Substitutions in a minibinder against a Rhodobacterales DUF4864 protein

The starting design is a 67-residue, three-helix minibinder, modelled with its second helix lying across a DUF4864 domain-containing protein from Rhodobacterales. All structures and outcomes here are computed predictions, untested by experiment.

Target sequence: MRFLKILAIVAVMNPLVAQAQVGDQARAYGALERTVLGQMEAFRDGDLTAAFEFASDDIQRYFGSPEVFGMMVARGFSMVVDPEDVTFLDNRPEGRSVWQKVLVKSKSGESFVLDYELVPDSEGWKINAVLPVPASGLSA

Starting design: MEEKRKKMEEIIEEAEKILPDMEFSRFELYSFAKLYLKRKEKSGGEITVEEFVKAFKKFMEEVEKNQ

The two are predicted to dock like this:
């Protein structure tokens, strides 16, 4: 019994990717993480209307509909539609935006580092861009 | 703001016309444009469609090396 608890504690003690920073930073970035995960859950559920609502007003205006948006995301970022695992990495402010790096493991076992731009609005945070991270960007 | 948005959209549309048969989605191009043009605006540099396309190709090539 005690060794099973120690084993579980050791698994919890390796929170290298889930816990990086202090309370003030976690407060601001907790909302960012929930936004990204919320959109991924909407994609996983096939709820394109909900996924589209996580996108910024600019994205919504540019792509015009949940169906067009969902098709373009699935084509270019299929790993975010039904990821096997999601890990939040460093983020950085840039003007009114925050860029959040996200490590995504696909169900095929491939890993991708994506850079999400989140922007504030009256309803909270919205996803305004998503880019793959090149090797040179990983060392930054 | 409206003028900057329209300018970005025009650059994306023109870039799509001259990009080679690369495998990408319009969302990737749109996302890159937001980052690239915003940074060029801060530095005060001029942006042509040709320089934008060159930067996008280089970016996507570096991404493929990471895969």
């Amino acid at each position: 019994m005690r060794f099973l608890k120690i084993l579980a504690i050791v698994a919890v003690m390796n929170p290298l990717v889930a816990q990086a920073q202090v309370g003030d930073q976690a407060r601001a970035y907790g909302a960012l993480e929930r936004t990204v995960l919320g959109q991924m859950e909407a994609f996983r559920d096939g709820d394109l209307t909900a996924a589209f609502e996580f996108a910024s007003d600019d994205i919504q205006r540019y792509f015009g509909s949940p169906e067009v948006f969902g098709m373009m995301v699935a084509r270019g970022f299929s790993m975010v539609v039904d990821p096997e695992d999601v890990t939040f990495l460093d983020n950085r402010p840039e003007g009114r935006s925050v860029w959040q790096k996200v490590l995504v493991k696909s169900k095929s076992g491939e890993s991708f580092v994506l850079d999400y731009e989140l922007v504030p609005d009256s309803e909270g945070w919205k996803i305004n861009a998503v880019l793959p991270v090149p090797a040179s960007g990983l060392s930054a | 703001m409206e003028e900057k948005r329209k300018k970005m959209e025009e650059i994306i549309e023109e870039a799509e016309k001259i990009l080679p048969d690369m495998e990408f989605s319009r969302f990737e191009l749109y996302s890159f444009a937001k980052l690239y043009l915003k940074r060029k605006e801060k530095s005060g540099g001029e942006i042509t469609v040709e320089e934008f396309v060159k930067a996008f190709k280089k970016f996507m090539e570096e991404v493929e090396k990471n895969q």

On helix 2, binder F27 nestles among target I59, F63, F69, M72, V73, F77 and V130. Binder R26 and Y30 lean on target Y62, binder S31 hydrogen-bonds to the backbone of target V130, and binder K34 pairs with target D58. Helix 1 adds salt bridges to target D58 and R61, while helix 3 follows the target from L131 to S136. Each round modifies the baseline, meaning the best design so far, and is compared with it.

Round 1 is F27→R + K34→T, and the prediction is far worse, with no reliable pose. Binder position 27 now offers a charge to a hydrophobic pocket, and threonine at 34 cannot form the salt bridge to target D58. Either could be responsible, and neither is kept.

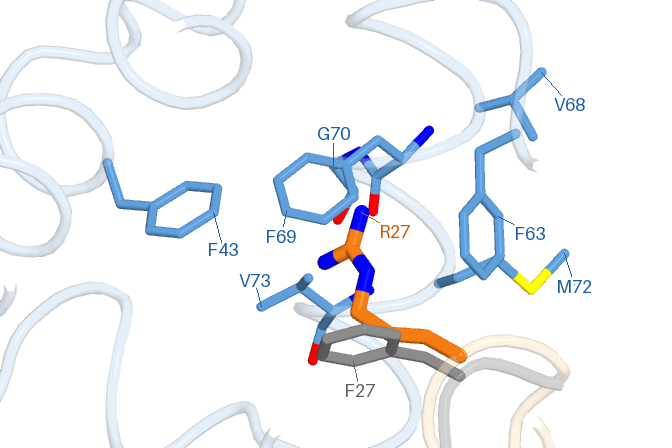
Binder F27→R, laid onto the earlier design's pose, near target F63, F69, M72 and V73, with the old side chain gray, the new one orange and target residues blue. In every panel, a dashed line is a polar contact in that particular model; only those that persist from model to model count as bonds in the text.

With L35→I + R39→Y in round 2, the binder is predicted to bind less tightly. In the baseline, binder L35 rests on target L131 and binder R39 has no lasting partner. The variant cannot be placed with confidence, so there are no new contacts to explain the loss. The baseline stays.

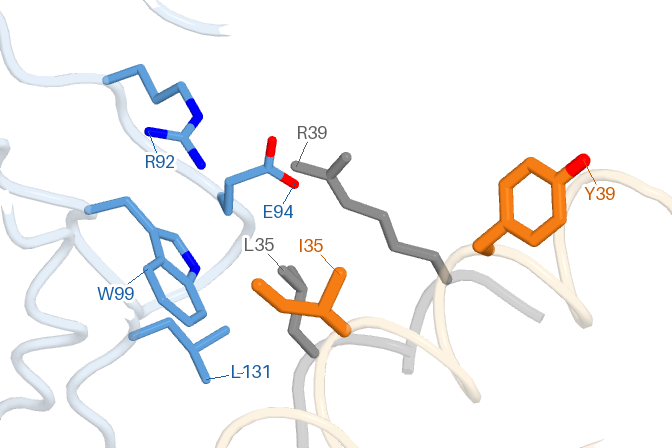
Binder L35→I + R39→Y with target R92, E94, W99 and L131.

In round 3, F24→I + E62→D likely leaves complex formation about the same. Either side chain at binder position 24 only grazes target R75. At binder position 62, a hydrogen bond to target S136 gives way to a backbone-to-backbone bond with target A135, plausibly an even trade. The pair is not adopted.

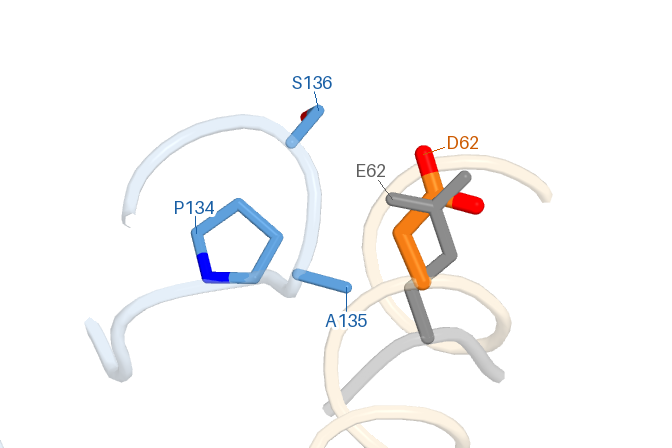
Binder E62→D with target P134, A135 and S136.

For round 4, E28→L + S31→W, predicted binding moves sharply downward. Binder E28 had lain against target G76 and F77, and binder S31 against target A129 and L131, bonded to the backbone between them. The variant has no dependable pose and is dropped. Tryptophan may be too large for the serine's place, though its effect is not separated from the leucine's.

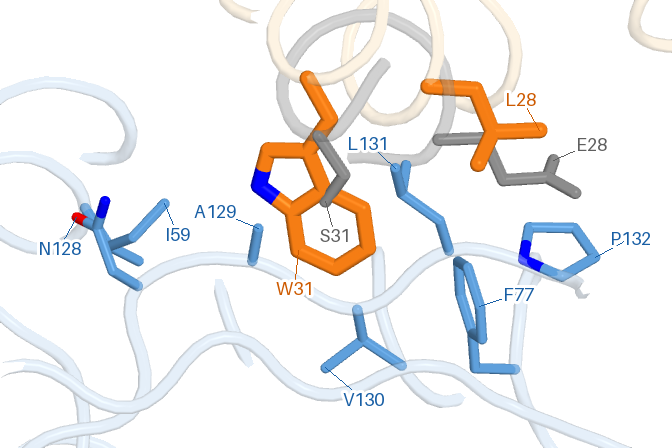
Binder E28→L + S31→W with target I59, F77 and N128 through P132.

Introducing K38→R + F59→Y in round 5 increases predicted affinity. Binder K38 only brushed target E94, whereas R38 forms a salt bridge with target E117. Binder Y59 retains the phenylalanine's contacts with target L131 and P134 and hydrogen-bonds to the backbone of target P132. Both new polar links may contribute, and the pair enters the baseline.

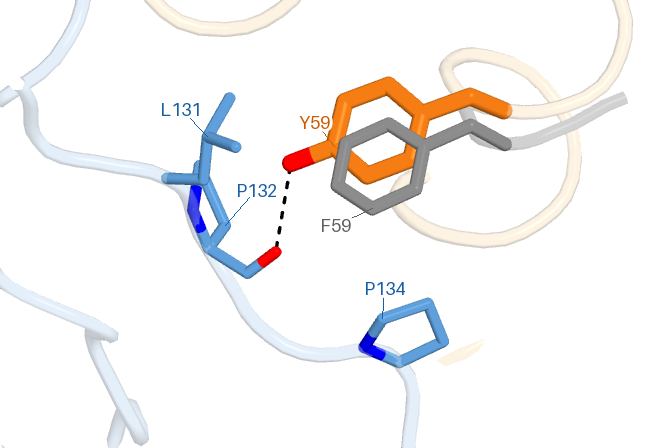
Binder F59→Y with target L131, P132 and P134.

Round 6, F24→H + R38→H, is predicted to be worse. Shorter and mostly uncharged, histidine at binder position 38 gives up the salt bridge to target E117 and merely skims target E94 and G95. Binder H24 finds no steady partner, and binder S25, R26 and F27 each lose contact with part of the target. The missing bridge is a plausible cause, and the baseline is unchanged.

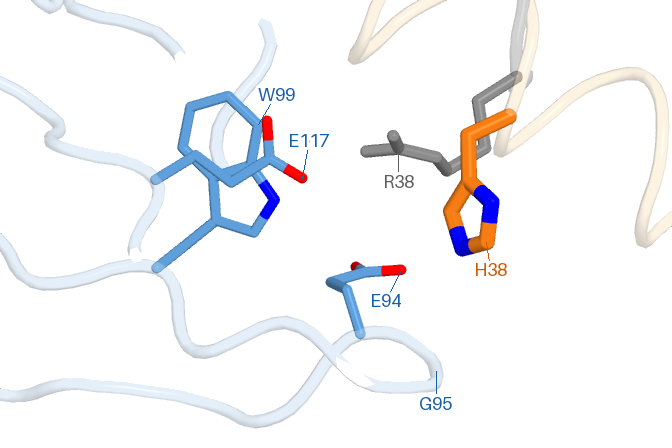
Binder R38→H with target E94, G95, W99 and E117.

With F24→T + N66→E in round 7, the modelled binder holds the target less tightly. Binder position 24 remains marginal against target R75, but binder E66 loses the asparagine's contact with target A135. Elsewhere, binder R26 gains target Y62 while binder F27 leaves target A129. The losses may outweigh the gain, and the pair is set aside.

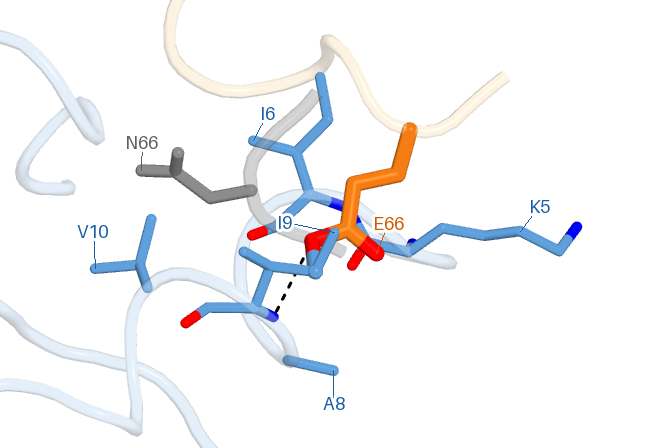
Binder N66→E, with the old binder laid onto the new pose, near target K5, I6, A8, I9 and V10.

In round 8, K34→R + L35→I likely disfavors complex formation strongly. In the baseline, binder K34 pairs with target D58 and hydrogen-bonds to target N128, while binder L35 touches target L131. The substitutions preserve charge and hydrophobicity, yet no trustworthy pose emerges, which suggests that side-chain shape matters here. Neither is kept.

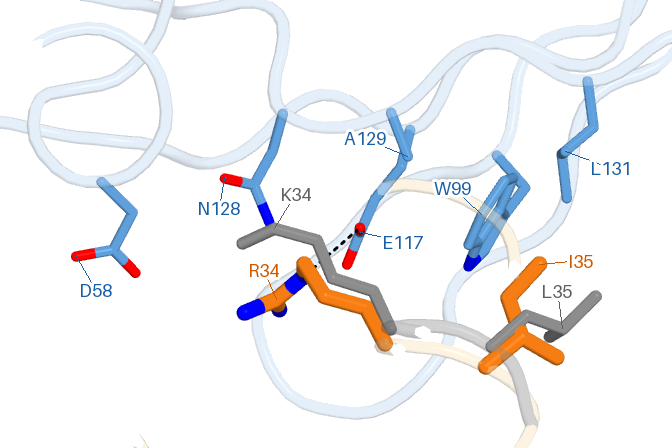
Binder K34→R + L35→I with target D58, W99, E117, N128 and L131.

For round 9, E28→K, the direction of predicted binding is upward. Binder E28 rested on target F77. Lysine keeps that contact, extends to target G76 and P132, and hydrogen-bonds to the G76 backbone, while binder E62 regains its bond to target S136. This lone substitution earns the credit and joins the baseline. Lysine probably suits the site because its carbon chain can lie on nonpolar rings while its amine donates to a backbone carbonyl.

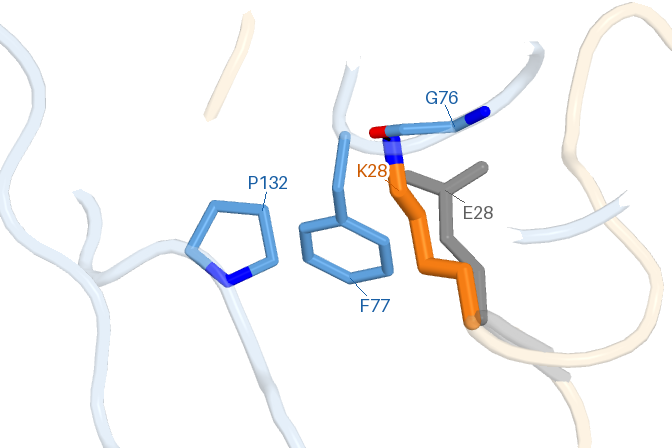
Binder E28→K with target G76, F77 and P132.

Introducing R26→E + L35→V in round 10 raises computed affinity. Binder position 26 moves from target Y62 and F63 to target M72, and the smaller V35 keeps target W99 but releases target L131. Binder I12 now reaches target Y62, perhaps reflecting a closer seat for helix 1, but the contacts do not clearly explain the gain. Both substitutions are carried forward.

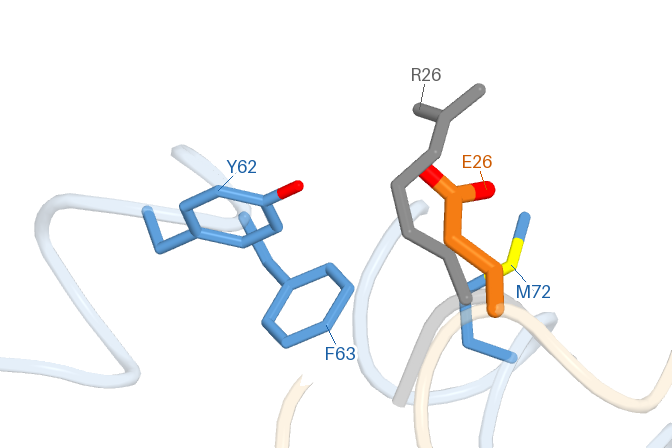
Binder R26→E with target Y62, F63 and M72.

Round 11 is E9→D + F32→L, and the computed outcome is far worse. Binder D9 lies on target Y62 as E9 did, and binder L32 settles against target L131, which the phenylalanine hardly reached. Farther off, binder E62 leaves target P134 and binder N66 loses a bond to the backbone of target A135. The local contacts do not account for so large a drop, and the baseline stands.

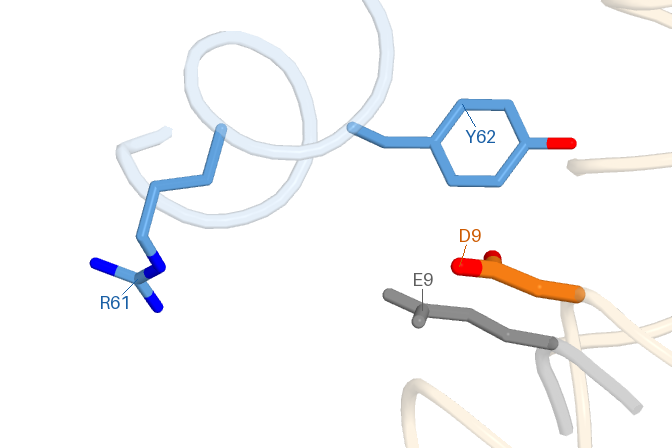
Binder E9→D with target R61 and Y62.

With E9→P + F32→V in round 12, the binder is expected to bind much less tightly. Binder P9 still meets target Y62 and binder V32 gains target L131, but binder Y59 loses that leucine and binder R38 loses a salt bridge to target E94. Proline may distort helix 1, and removing the ring at 32 may alter the binder's own packing. The pair is discarded.

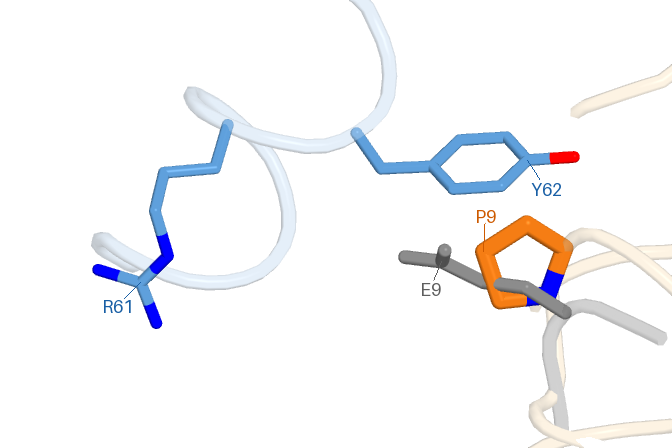
Binder E9→P with target R61 and Y62.

In round 13, F32→M + K34→M likely disfavors complex formation by a wide margin. Binder position 32 stays at the fringe of target L131. Binder K34 had hydrogen-bonded to both the side chain and the backbone of target N128, whereas methionine, lacking the amine, only grazes target D58, E117 and N128. Those lost bonds offer one explanation, and neither substitution is retained.

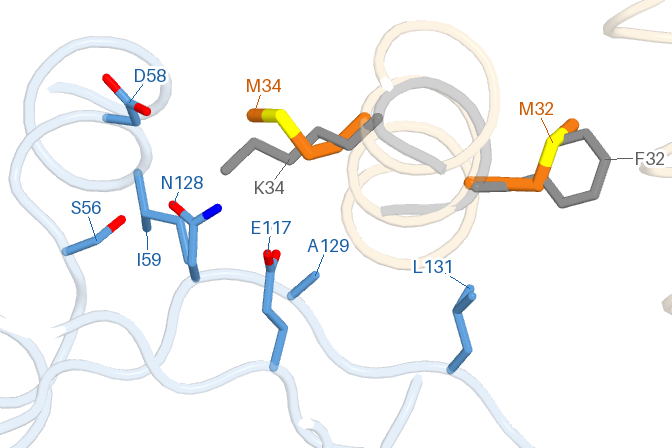
Binder F32→M + K34→M with target D58, E117, N128 and L131.

For round 14, E10→K + E26→Y, predicted binding moves upward. Binder position 10 has no steady target contact before or after. Binder E26 touched only target M72, while tyrosine also lies against target Y62 and F63 and hydrogen-bonds to Y62. Binder E23 gains a salt bridge to target R75 as well. An aromatic ring on this aromatic patch seems the likelier contributor, and both substitutions enter the baseline.

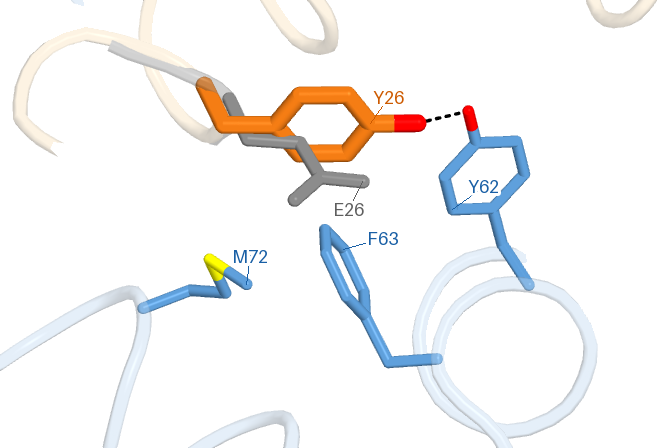
Binder E26→Y with target Y62, F63 and M72.

Round 15, Y26→E + Y30→F, is predicted to be far worse. Binder position 26 falls back to target M72 alone, and binder E23 and F24 part from target R75. Binder F30 keeps the tyrosine's contacts with target I59, Y62 and F63 and adds target D58, so its own contacts show no obvious defect. Losing the ring at 26 may explain part of the fall. The baseline keeps both tyrosines.

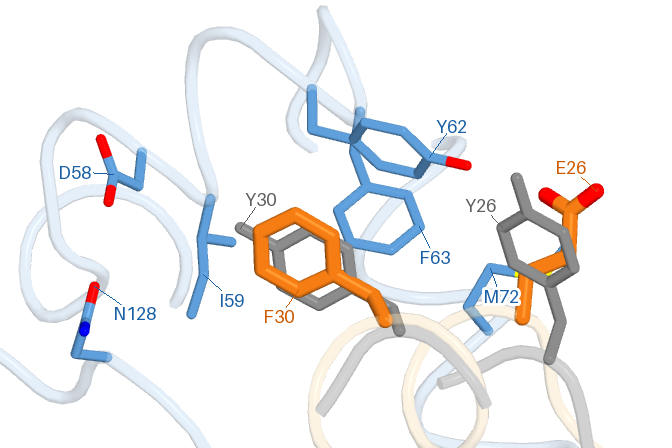
Binder Y26→E + Y30→F with target D58, I59, Y62, F63 and M72.

With K28→M + Y30→F in round 16, the modelled binder holds on far less tightly. Binder M28 still covers target F77 and P132 but cannot supply lysine's bond to the backbone of target G76. Binder F30 again adds target D58, while binder Y26 loses its hydrogen bond to target Y62 and binder E23 its bridge to target R75. Nonpolar contact alone seems insufficient, and the pair is dropped.

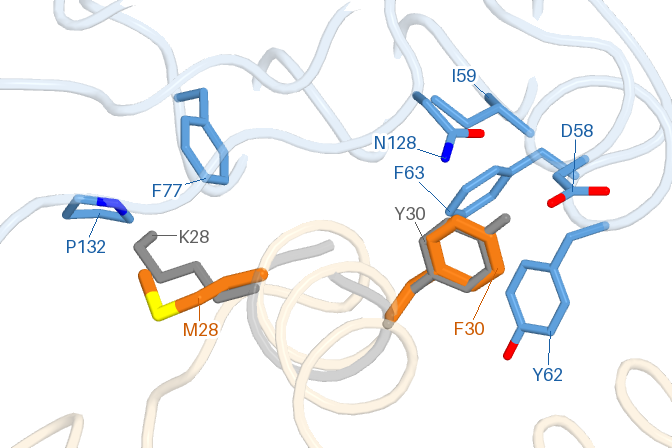
Binder K28→M + Y30→F with target D58, Y62, F63, F77 and P132.

In round 17, Y26→E + F32→Y likely disfavors complex formation. This time binder E26 keeps the tyrosine's partners, including the hydrogen bond to target Y62, and binder Y32 scarcely meets target L131, much like F32. Binder E23 and F24 again separate from target R75, which may contribute to the loss. The baseline remains.

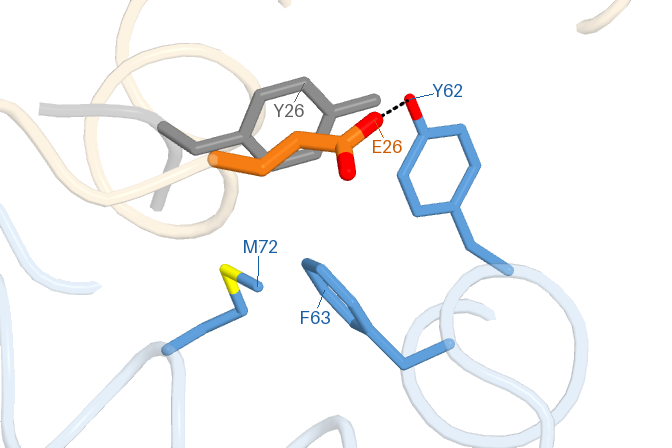
Binder Y26→E with target Y62, F63 and M72.

Introducing Y30→F + F32→Y in round 18 greatly decreases predicted affinity. Binder F30 adds target D58, binder Y32 stays peripheral, and binder E23 and F24 lose target R75. All three variants with Y30→F fall steeply, suggesting that the hydroxyl matters, although it has no identified bond to the target and is never removed alone. The pair is not kept.

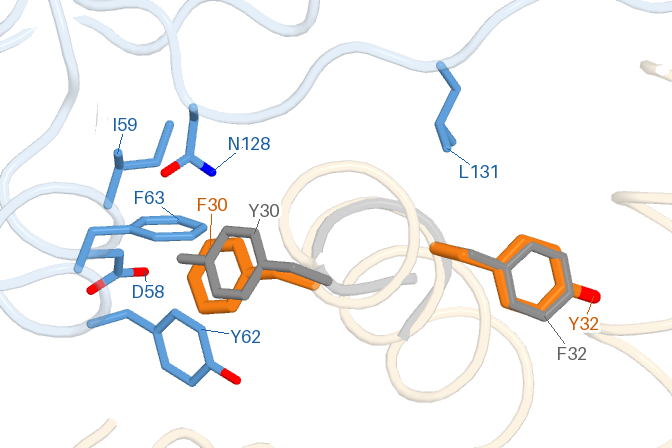
Binder Y30→F + F32→Y with target D58, I59, Y62, F63 and L131.

The best design is the baseline from round 14, predicted to bind far better than the start and modelled with a confident interface. Relative to the start, it carries E10→K + R26→Y + E28→K + L35→V + K38→R + F59→Y.

Final design: MEEKRKKMEKIIEEAEKILPDMEFSYFKLYSFAKVYLRRKEKSGGEITVEEFVKAFKKYMEEVEKNQ

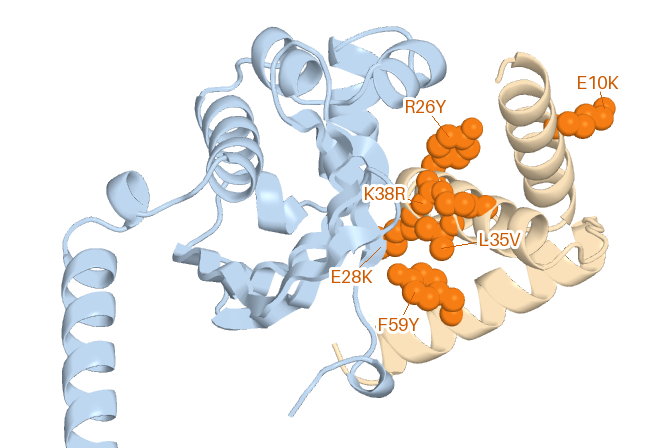
The whole final complex, with the target pale blue, the binder pale orange and side chains that differ from the start as orange spheres.

Against this target, the predictions favor an aromatic face on helix 2, with binder F27 in the hydrophobic pocket and binder Y26 and Y30 against target Y62 and F63. Around it they favor side chains that hydrogen-bond to the target's backbone: a lysine at binder position 28 for target G76, a small serine at 31 for target V130, a lysine at 34 for target N128 and a tyrosine at 59 for target P132. A compact valine at binder position 35 meets target W99, and an arginine at 38 reaches the acidic target pair E94 and E117. Of these preferences, only the lysine at 28 rests on a substitution tested alone.

The predictions weigh against a charge at binder position 27, bulk at 31, isoleucine at 35, histidine at 38, loss of the Y30 hydroxyl and each tested replacement of K34. They also favor leaving binder E9 and F32 in place. Every variant that alters F32 fares worse even though that residue hardly touches the target, so sparse contact is no assurance that a position is free to change.